Variants of a minibinder against an HflD homolog

The target is a homolog of the high frequency lysogenization protein HflD from Chromatiales, and the sequence used may cover just one domain.

Target sequence: MARNIDDHIIAMAGMTQAVQLIQTLAYEGRVADREALEASIGSLFAFDAPDTASIYGGLSGVRFGLKRLTELLAGNSRAPRDLELTRYVVTLFAVTKSFRNEPEMGDTLFRRLEELKPSYQEHGADAGLLSDLNNLYRETLSHLPQKFVINGEKHHLEEMQVSSSVRALLLAGVRATILFDQVGGRRWRLLFQRGKYVEGAQRLLRQA

The site combines a helical surface, where arginines and lysines lie among hydrophobic side chains, with an exposed strand. The binder is a 74-residue miniprotein that includes two helices and a C-terminal strand.

Starting sequence: DVMTEKEVLEYFLRERAKFAKRLGTDNSEEFMDALDDAYVDLLAEWYDDEQRAKKDEAEAAGEDVGAGIVDKEF

Predicted structure:
Amino acid sequence: MARNIDDHIIAMAGMTQAVQLIQTLAYEGRVADREALEASIGSLFAFDAPDTASIYGGLSGVRFGLKRLTELLAGNSRAPRDLELTRYVVTLFAVTKSFRNEPEMGDTLFRRLEELKPSYQEHGADAGLLSDLNNLYRETLSHLPQKFVINGEKHHLEEMQVSSSVRALLLAGVRATILFDQVGGRRWRLLFQRGKYVEGAQRLLRQA
Amino acid sequence: DVMTEKEVLEYFLRERAKFAKRLGTDNSEEFMDALDDAYVDLLAEWYDDEQRAKKDEAEAAGEDVGAGIVDKEF
Repeated sequence: MARNIDDHIIAMAGMTQAVQLIQTLAYEGRVADREALEASIGSLFAFDAPDTASIYGGLSGVRFGLKRLTELLAGNSRAPRDLELTRYVVTLFAVTKSFRNEPEMGDTLFRRLEELKPSYQEHGADAGLLSDLNNLYRETLSHLPQKFVINGEKHHLEEMQVSSSVRALLLAGVRATILFDQVGGRRWRLLFQRGKYVEGAQRLLRQA
Repeated sequence: DVMTEKEVLEYFLRERAKFAKRLGTDNSEEFMDALDDAYVDLLAEWYDDEQRAKKDEAEAAGEDVGAGIVDKEF
């Protein structure tokens, strides 16, 4: 059962910012928000965080996601790019469900992330770390039955630096989705309590 | 074509007994997991239908929507 709506919103913001960063990389070949990228990648290494916001280095780490989430929840989000983001979030839920049935994959991910943590601490989400996370994704999540299908400009999607960033952010998106489940989030609540989530997201965004 | 909140609520109410009977339990946690799964499947179908409809409209109008745009599997 949900313990704190703020924790649900923070996790949703984490999912939202990961898929928005992916979408901008896919269509424009650029990182939309560097602070958000660093916070999302950093969440992969936050094994023993004392609270939900600290997984992202505080609310500022999900400011980008909170802003996008507020826009998506408050508006009539029927723009093609907003519908696409919703589809990516739905895929995050489906992949995460399959991932929960793969405890050995989970053990592999945890061990490899522990090994990579010093690199993150020293250099942040630099090209080397993103390449290592790309390899980790290809060794793990890419084998699940559900596949992420990312739409975008062919030229950008074929570029190694873009595809590596996308795979690293997909890991972070799954991490945020696991968090949403852990804090008692429920997908159907968004239908019946949408106004409450919009108000909460706006409140948290003001604090970010 | 967009499913309304009322239509989704009616779906949950209509299918509640079917989900409990199929699972062989009235365990609220397991039942809520089944509802979440059904909801995710419904959204995926809805999105795929919307994307197909928009592609069909663009093609009928002679627009080259998505030129240079591809899908990449990750």

All structures and outcomes below come from computation, and none has been measured. Each mutant is made from and compared with the working design, the best sequence up to that point. This is initially the starting sequence, which cannot be placed reliably on the target. Changes always refer to the binder.

(1) Ile69→Asn is predicted to leave binding about the same. In the mutant, this strand residue lies against target Tyr27 and Gly152. With no dependable model of the starting complex, its contacts cannot be compared with those of the isoleucine. The change is not kept.

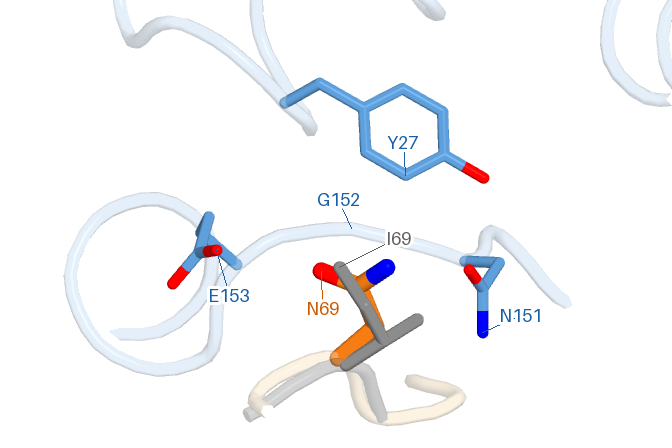
Ile69→Asn with target Tyr27, Asn151, Gly152 and Glu153; in close-ups the old side chain is gray, the new one orange and target residues blue. In every panel, a dashed line is a polar contact in that particular model; the text counts only contacts that most of the models share.

(2) Asp37→Tyr + Lys72→Met performs on a par with the working design in silico. The mutant trades an acid in helix 2 and a base in the strand for uncharged, more hydrophobic side chains. Its placement remains uncertain, so contacts offer no explanation, and neither change is retained.

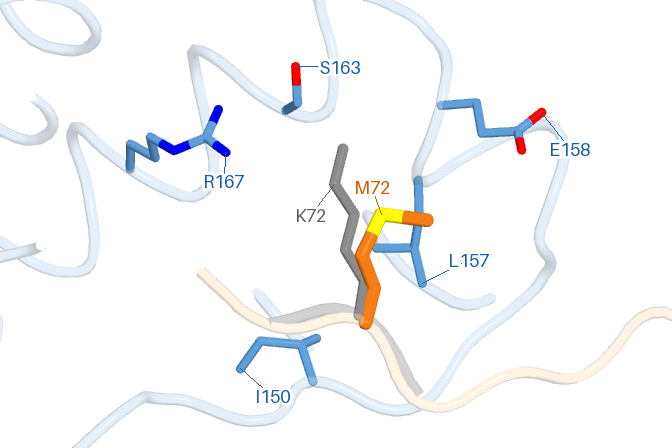
Lys72→Met with target Ile150, Leu157, Glu158, Ser163 and Arg167.

(3) Leu9→Lys + Tyr47→Phe is expected neither to help nor to hurt. Helix 1 gains a positive charge and helix 2 loses a hydroxyl group, but the binder still has no well-defined position on the target. The starting sequence remains the working design.

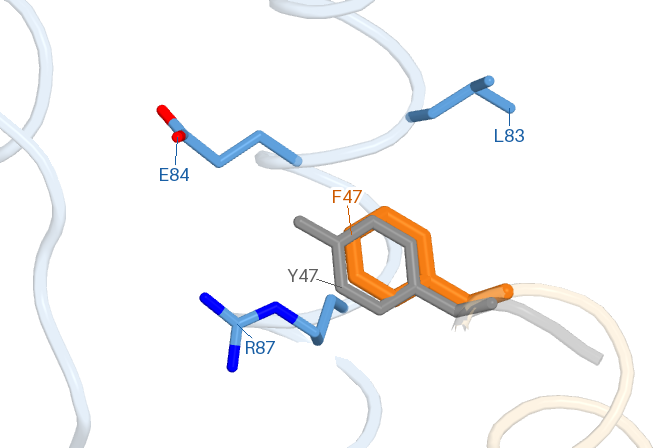
Tyr47→Phe with target Leu83, Glu84 and Arg87.

(4) Leu9→Lys + Met32→Glu is predicted to boost binding, and the complex can now be modelled with confidence. Binder Lys9 rests against target Leu191 and Phe192, presumably through its aliphatic stem. Glu32, in helix 2, forms salt bridges with target Arg186 and Arg189 and a hydrogen bond to Trp188. An acid plausibly suits this basic patch better than methionine, and Lys9 brings no gain in mutant 3, but neither change is tested alone. Both enter the working design.

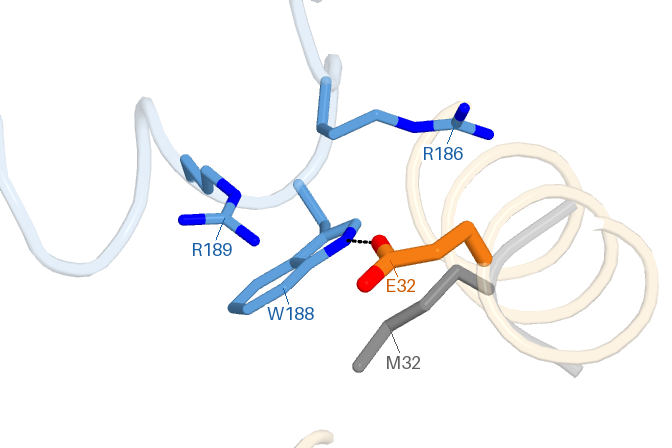
Met32→Glu with target Arg186, Trp188 and Arg189.

(5) Glu50→Leu outperforms the working design in silico by a wide margin. The glutamate, in helix 2, pairs with target Arg78 and touches Leu83. Leucine gives up the salt bridge but nestles against both residues, suggesting that nonpolar contact is worth more here than charge pairing. Elsewhere, binder Glu32, Val40 and Asp48 gain packing against target Trp188, Ala94 and Arg87, respectively, while binder Val8 eases away from target Leu191. Leu50 is carried forward.

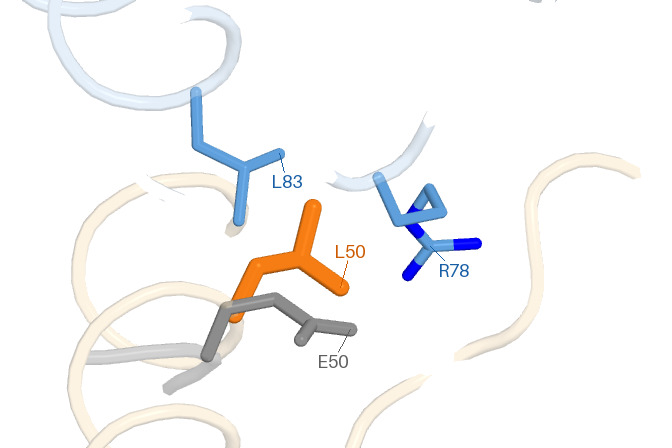
Glu50→Leu with target Arg78 and Leu83.

(6) Lys72→His makes little difference to predicted binding. Either strand residue makes a main-chain hydrogen bond with target Ile150 and contacts Leu157. Histidine loses a hydrogen bond to the target Leu157 backbone but also removes a positive charge from beside target Arg167, and these effects may cancel. Lys72 stays.

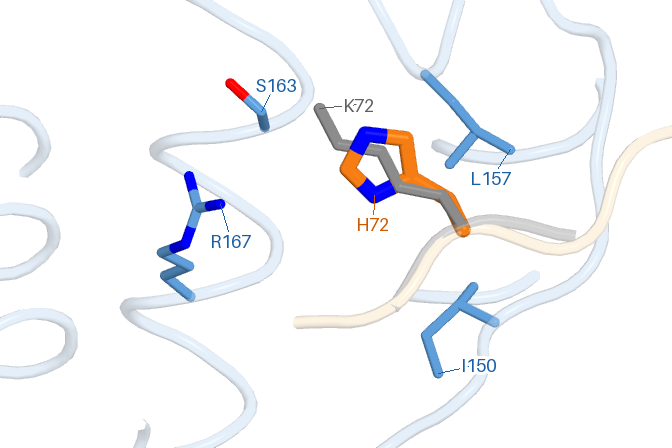
Lys72→His with target Ile150, Leu157, Ser163 and Arg167.

(7) Leu13→Phe is expected to hurt severely. Both side chains reach from helix 1 to target Phe192, so the ring finds no new partner. Binder Tyr39 gains a hydrogen bond to the target Arg187 backbone, but binder Glu32 and Tyr47 lose their packing against target Trp188 and Arg87, respectively. The added bulk may disturb how the helices sit, and Leu13 is kept.

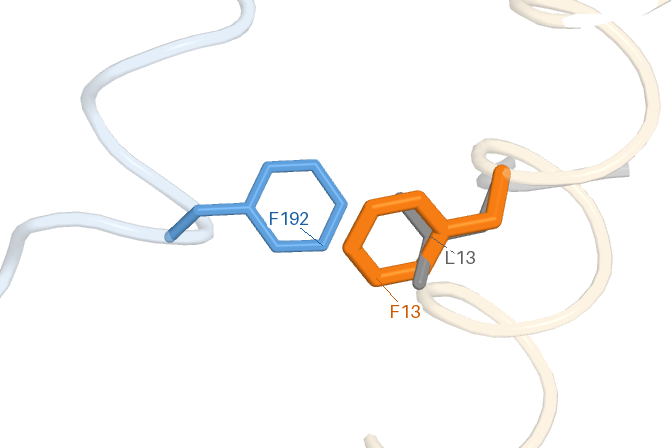
Leu13→Phe with target Phe192.

(8) Gln51→Tyr is predicted to diminish binding greatly. The glutamine, in helix 2, only grazes target Leu83, Glu84 and Arg87, whereas tyrosine presses against them and hydrogen-bonds to Glu84 and Asn151. The binder shifts, however. Its Tyr47 and Asp48 lose packing against target Arg87, and the main-chain bond from binder Gly68 to target Lys154 gives way to one from binder Ala67 to target Gly152. The local gains seem to come at the expense of the wider fit, and the change is dropped.

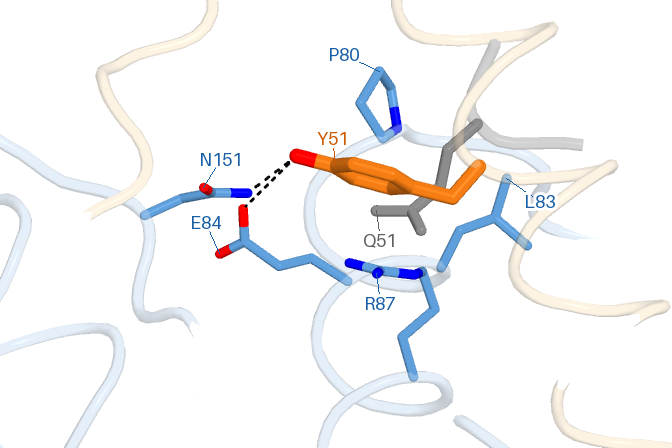
Gln51→Tyr with target Pro80, Leu83, Glu84, Arg87 and Asn151.

(9) Phe12→Tyr underperforms badly in silico. This helix 1 ring still meets target Trp188 and Phe192, but its new hydroxyl may be hard to accommodate among nonpolar groups. Despite some new packing further along helix 2, binder Leu35 loses contact with target Trp188, binder Asp36 loses its bond to that residue's backbone, and binder Asp37 no longer pairs with target Lys97. Binder Lys9 also approaches the like-charged target Arg194. Phe12 remains.

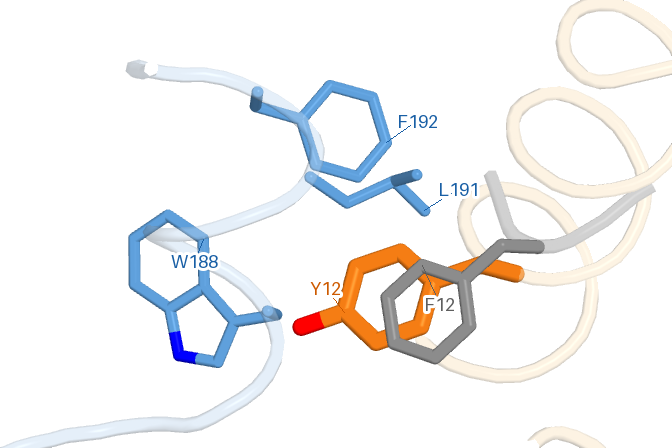
Phe12→Tyr with target Trp188, Leu191 and Phe192.

(10) Asp36→Asn is expected to hurt. From helix 2, the aspartate forms a salt bridge with target Arg186 and hydrogen bonds to the backbone of Arg187 and Trp188. Asparagine, similar in size but neutral, keeps only the packing against Arg187. The salt bridges from binder Glu32 to target Arg189 and from binder Asp33 to target Arg186 also disappear, which suggests that the carboxylate organizes the surrounding network. The change is not adopted.

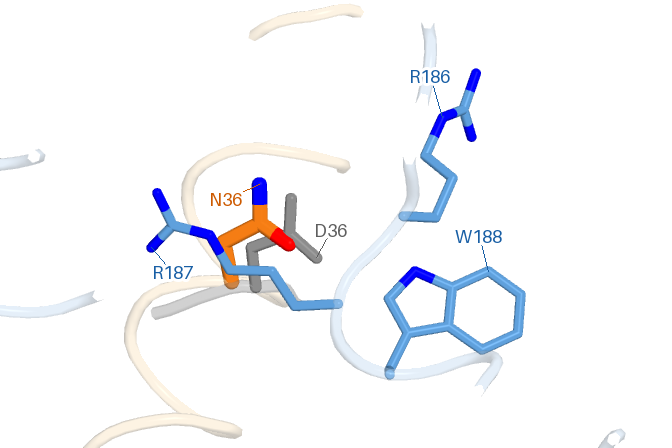
Asp36→Asn with target Arg186, Arg187 and Trp188.

(11) Val8→Ala is predicted to diminish binding sharply. Either residue in helix 1 makes only glancing contact with target Leu191, so direct contacts do not explain the size of the effect. Binder Glu32 and Val40 lose packing against target Trp188 and Ala94, respectively, perhaps because valine helps support the binder's helices. The working design keeps Val8.

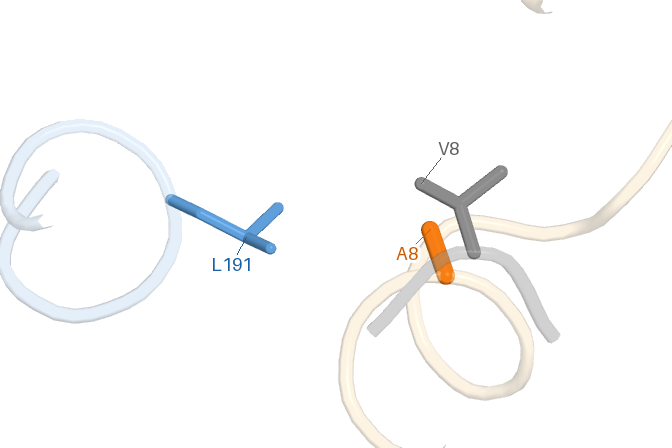
Val8→Ala with target Leu191.

(12) Asp36→Glu + Ile69→His underperforms the working design in silico. Glu36 keeps the charge, but its salt bridge moves from target Arg186 to Arg187 and the bond to the Trp188 backbone is lost, as are the same neighbouring salt bridges as in mutant 10. His69 retains the isoleucine's contacts with target Tyr27, Gly152 and Glu153 and adds a hydrogen bond to Glu153. The longer acid may fit poorly, although the effects cannot be separated. Neither change is kept.

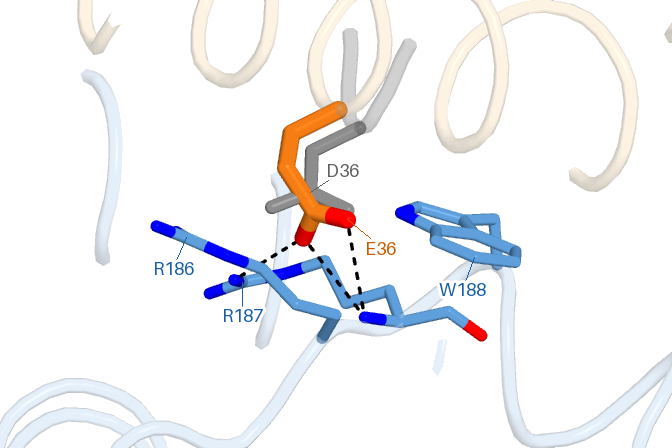
Asp36→Glu with target Arg186, Arg187 and Trp188.

(13) Phe12→Tyr + Ile69→Phe is expected to hurt a great deal. Each position keeps its target partners: Trp188 and Phe192 for residue 12, and Tyr27, Gly152 and Glu153 for residue 69. Although some contacts form elsewhere, binder Leu35 and Asp36 again lose their links to target Trp188, and binder Glu32 loses its salt bridge with target Arg189. Mutant 9 suggests that Tyr12 is enough to account for the decline, leaving the effect of Phe69 unknown. Both are discarded.

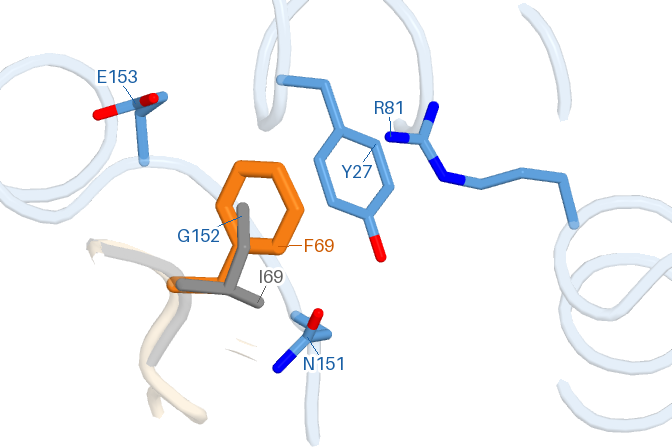
Ile69→Phe with target Tyr27, Arg81, Asn151, Gly152 and Glu153.

(14) Leu43→Met is expected to help. Leucine at this helix 2 position contacts target Val90, while the longer, more flexible methionine also reaches Leu191. Binder Val8 settles back against target Leu191 as well. Methionine probably fills the nonpolar space between these parts of the target more completely, and it joins the working design.

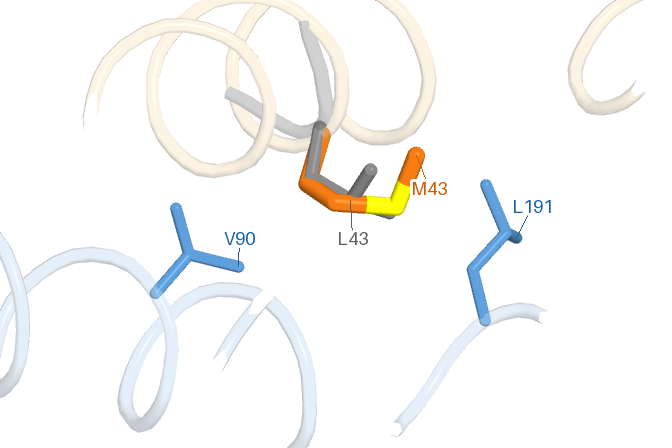
Leu43→Met with target Val90 and Leu191.

(15) Val8→Ile roughly matches the working design in silico. Both branched side chains lie against target Leu191, and the extra carbon finds no further partner. Together with mutant 11, this suggests that the position needs about the bulk of valine and gains little from more. Val8 is retained.

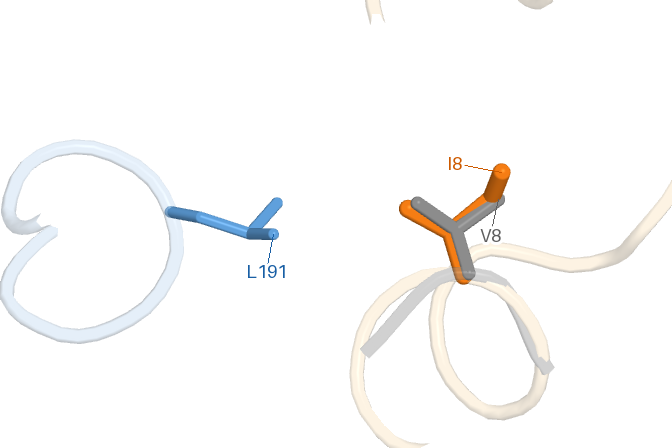
Val8→Ile with target Leu191.

The best design overall is mutant 14, which carries Leu9→Lys + Met32→Glu + Leu43→Met + Glu50→Leu. It far outperforms the starting sequence in silico, and its interface is predicted with confidence.

Final sequence: DVMTEKEVKEYFLRERAKFAKRLGTDNSEEFEDALDDAYVDLMAEWYDDLQRAKKDEAEAAGEDVGAGIVDKEF

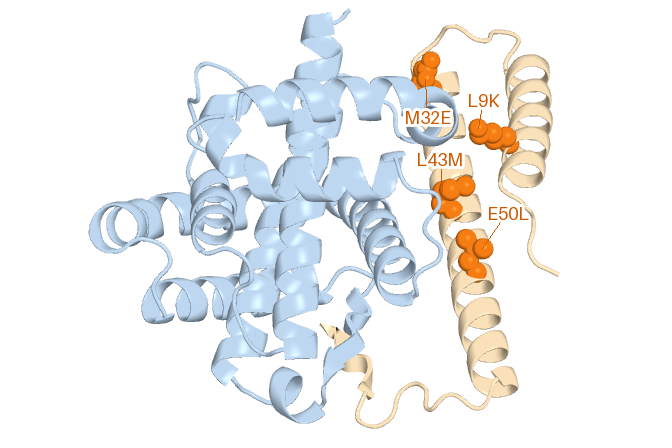
The whole final complex, with the target pale blue, the binder pale orange and side chains that differ from the start as orange spheres.

Against this target, the predictions favor acids on helix 2 facing the basic residues of the site. Binder Glu29, Glu32, Asp33 and Asp36 gather around target Arg186, with Glu32 also reaching Arg189, while binder Asp37 and Asp48 pair with target Lys97 and Arg87. Position 36 appears to need the charge of aspartate, and possibly its short reach too.

They also favor closely fitted nonpolar packing. Binder Val8, Phe12 and Leu13, together with Lys9, cover the patch formed by target Trp188, Leu191 and Phe192, and isoleucine serves about as well at position 8. A flexible methionine at 43 spans target Val90 and Leu191, and leucine at 50 is much preferred to glutamate beside target Arg78 and Leu83. The binder's strand pairs with the target's through main-chain hydrogen bonds, which may explain why position 72 accepts either lysine or histidine. It ends with Phe74, never varied here, lodged among target residues including Ile150, Leu157, Val166 and Leu170.

The changes to avoid, by these predictions, are a hydroxyl on the ring at 12, phenylalanine at 13, tyrosine at 51, truncation to alanine at 8 and loss of the charge at 36. Extra contacts at one position are favored only when the rest of the modelled interface stays in place.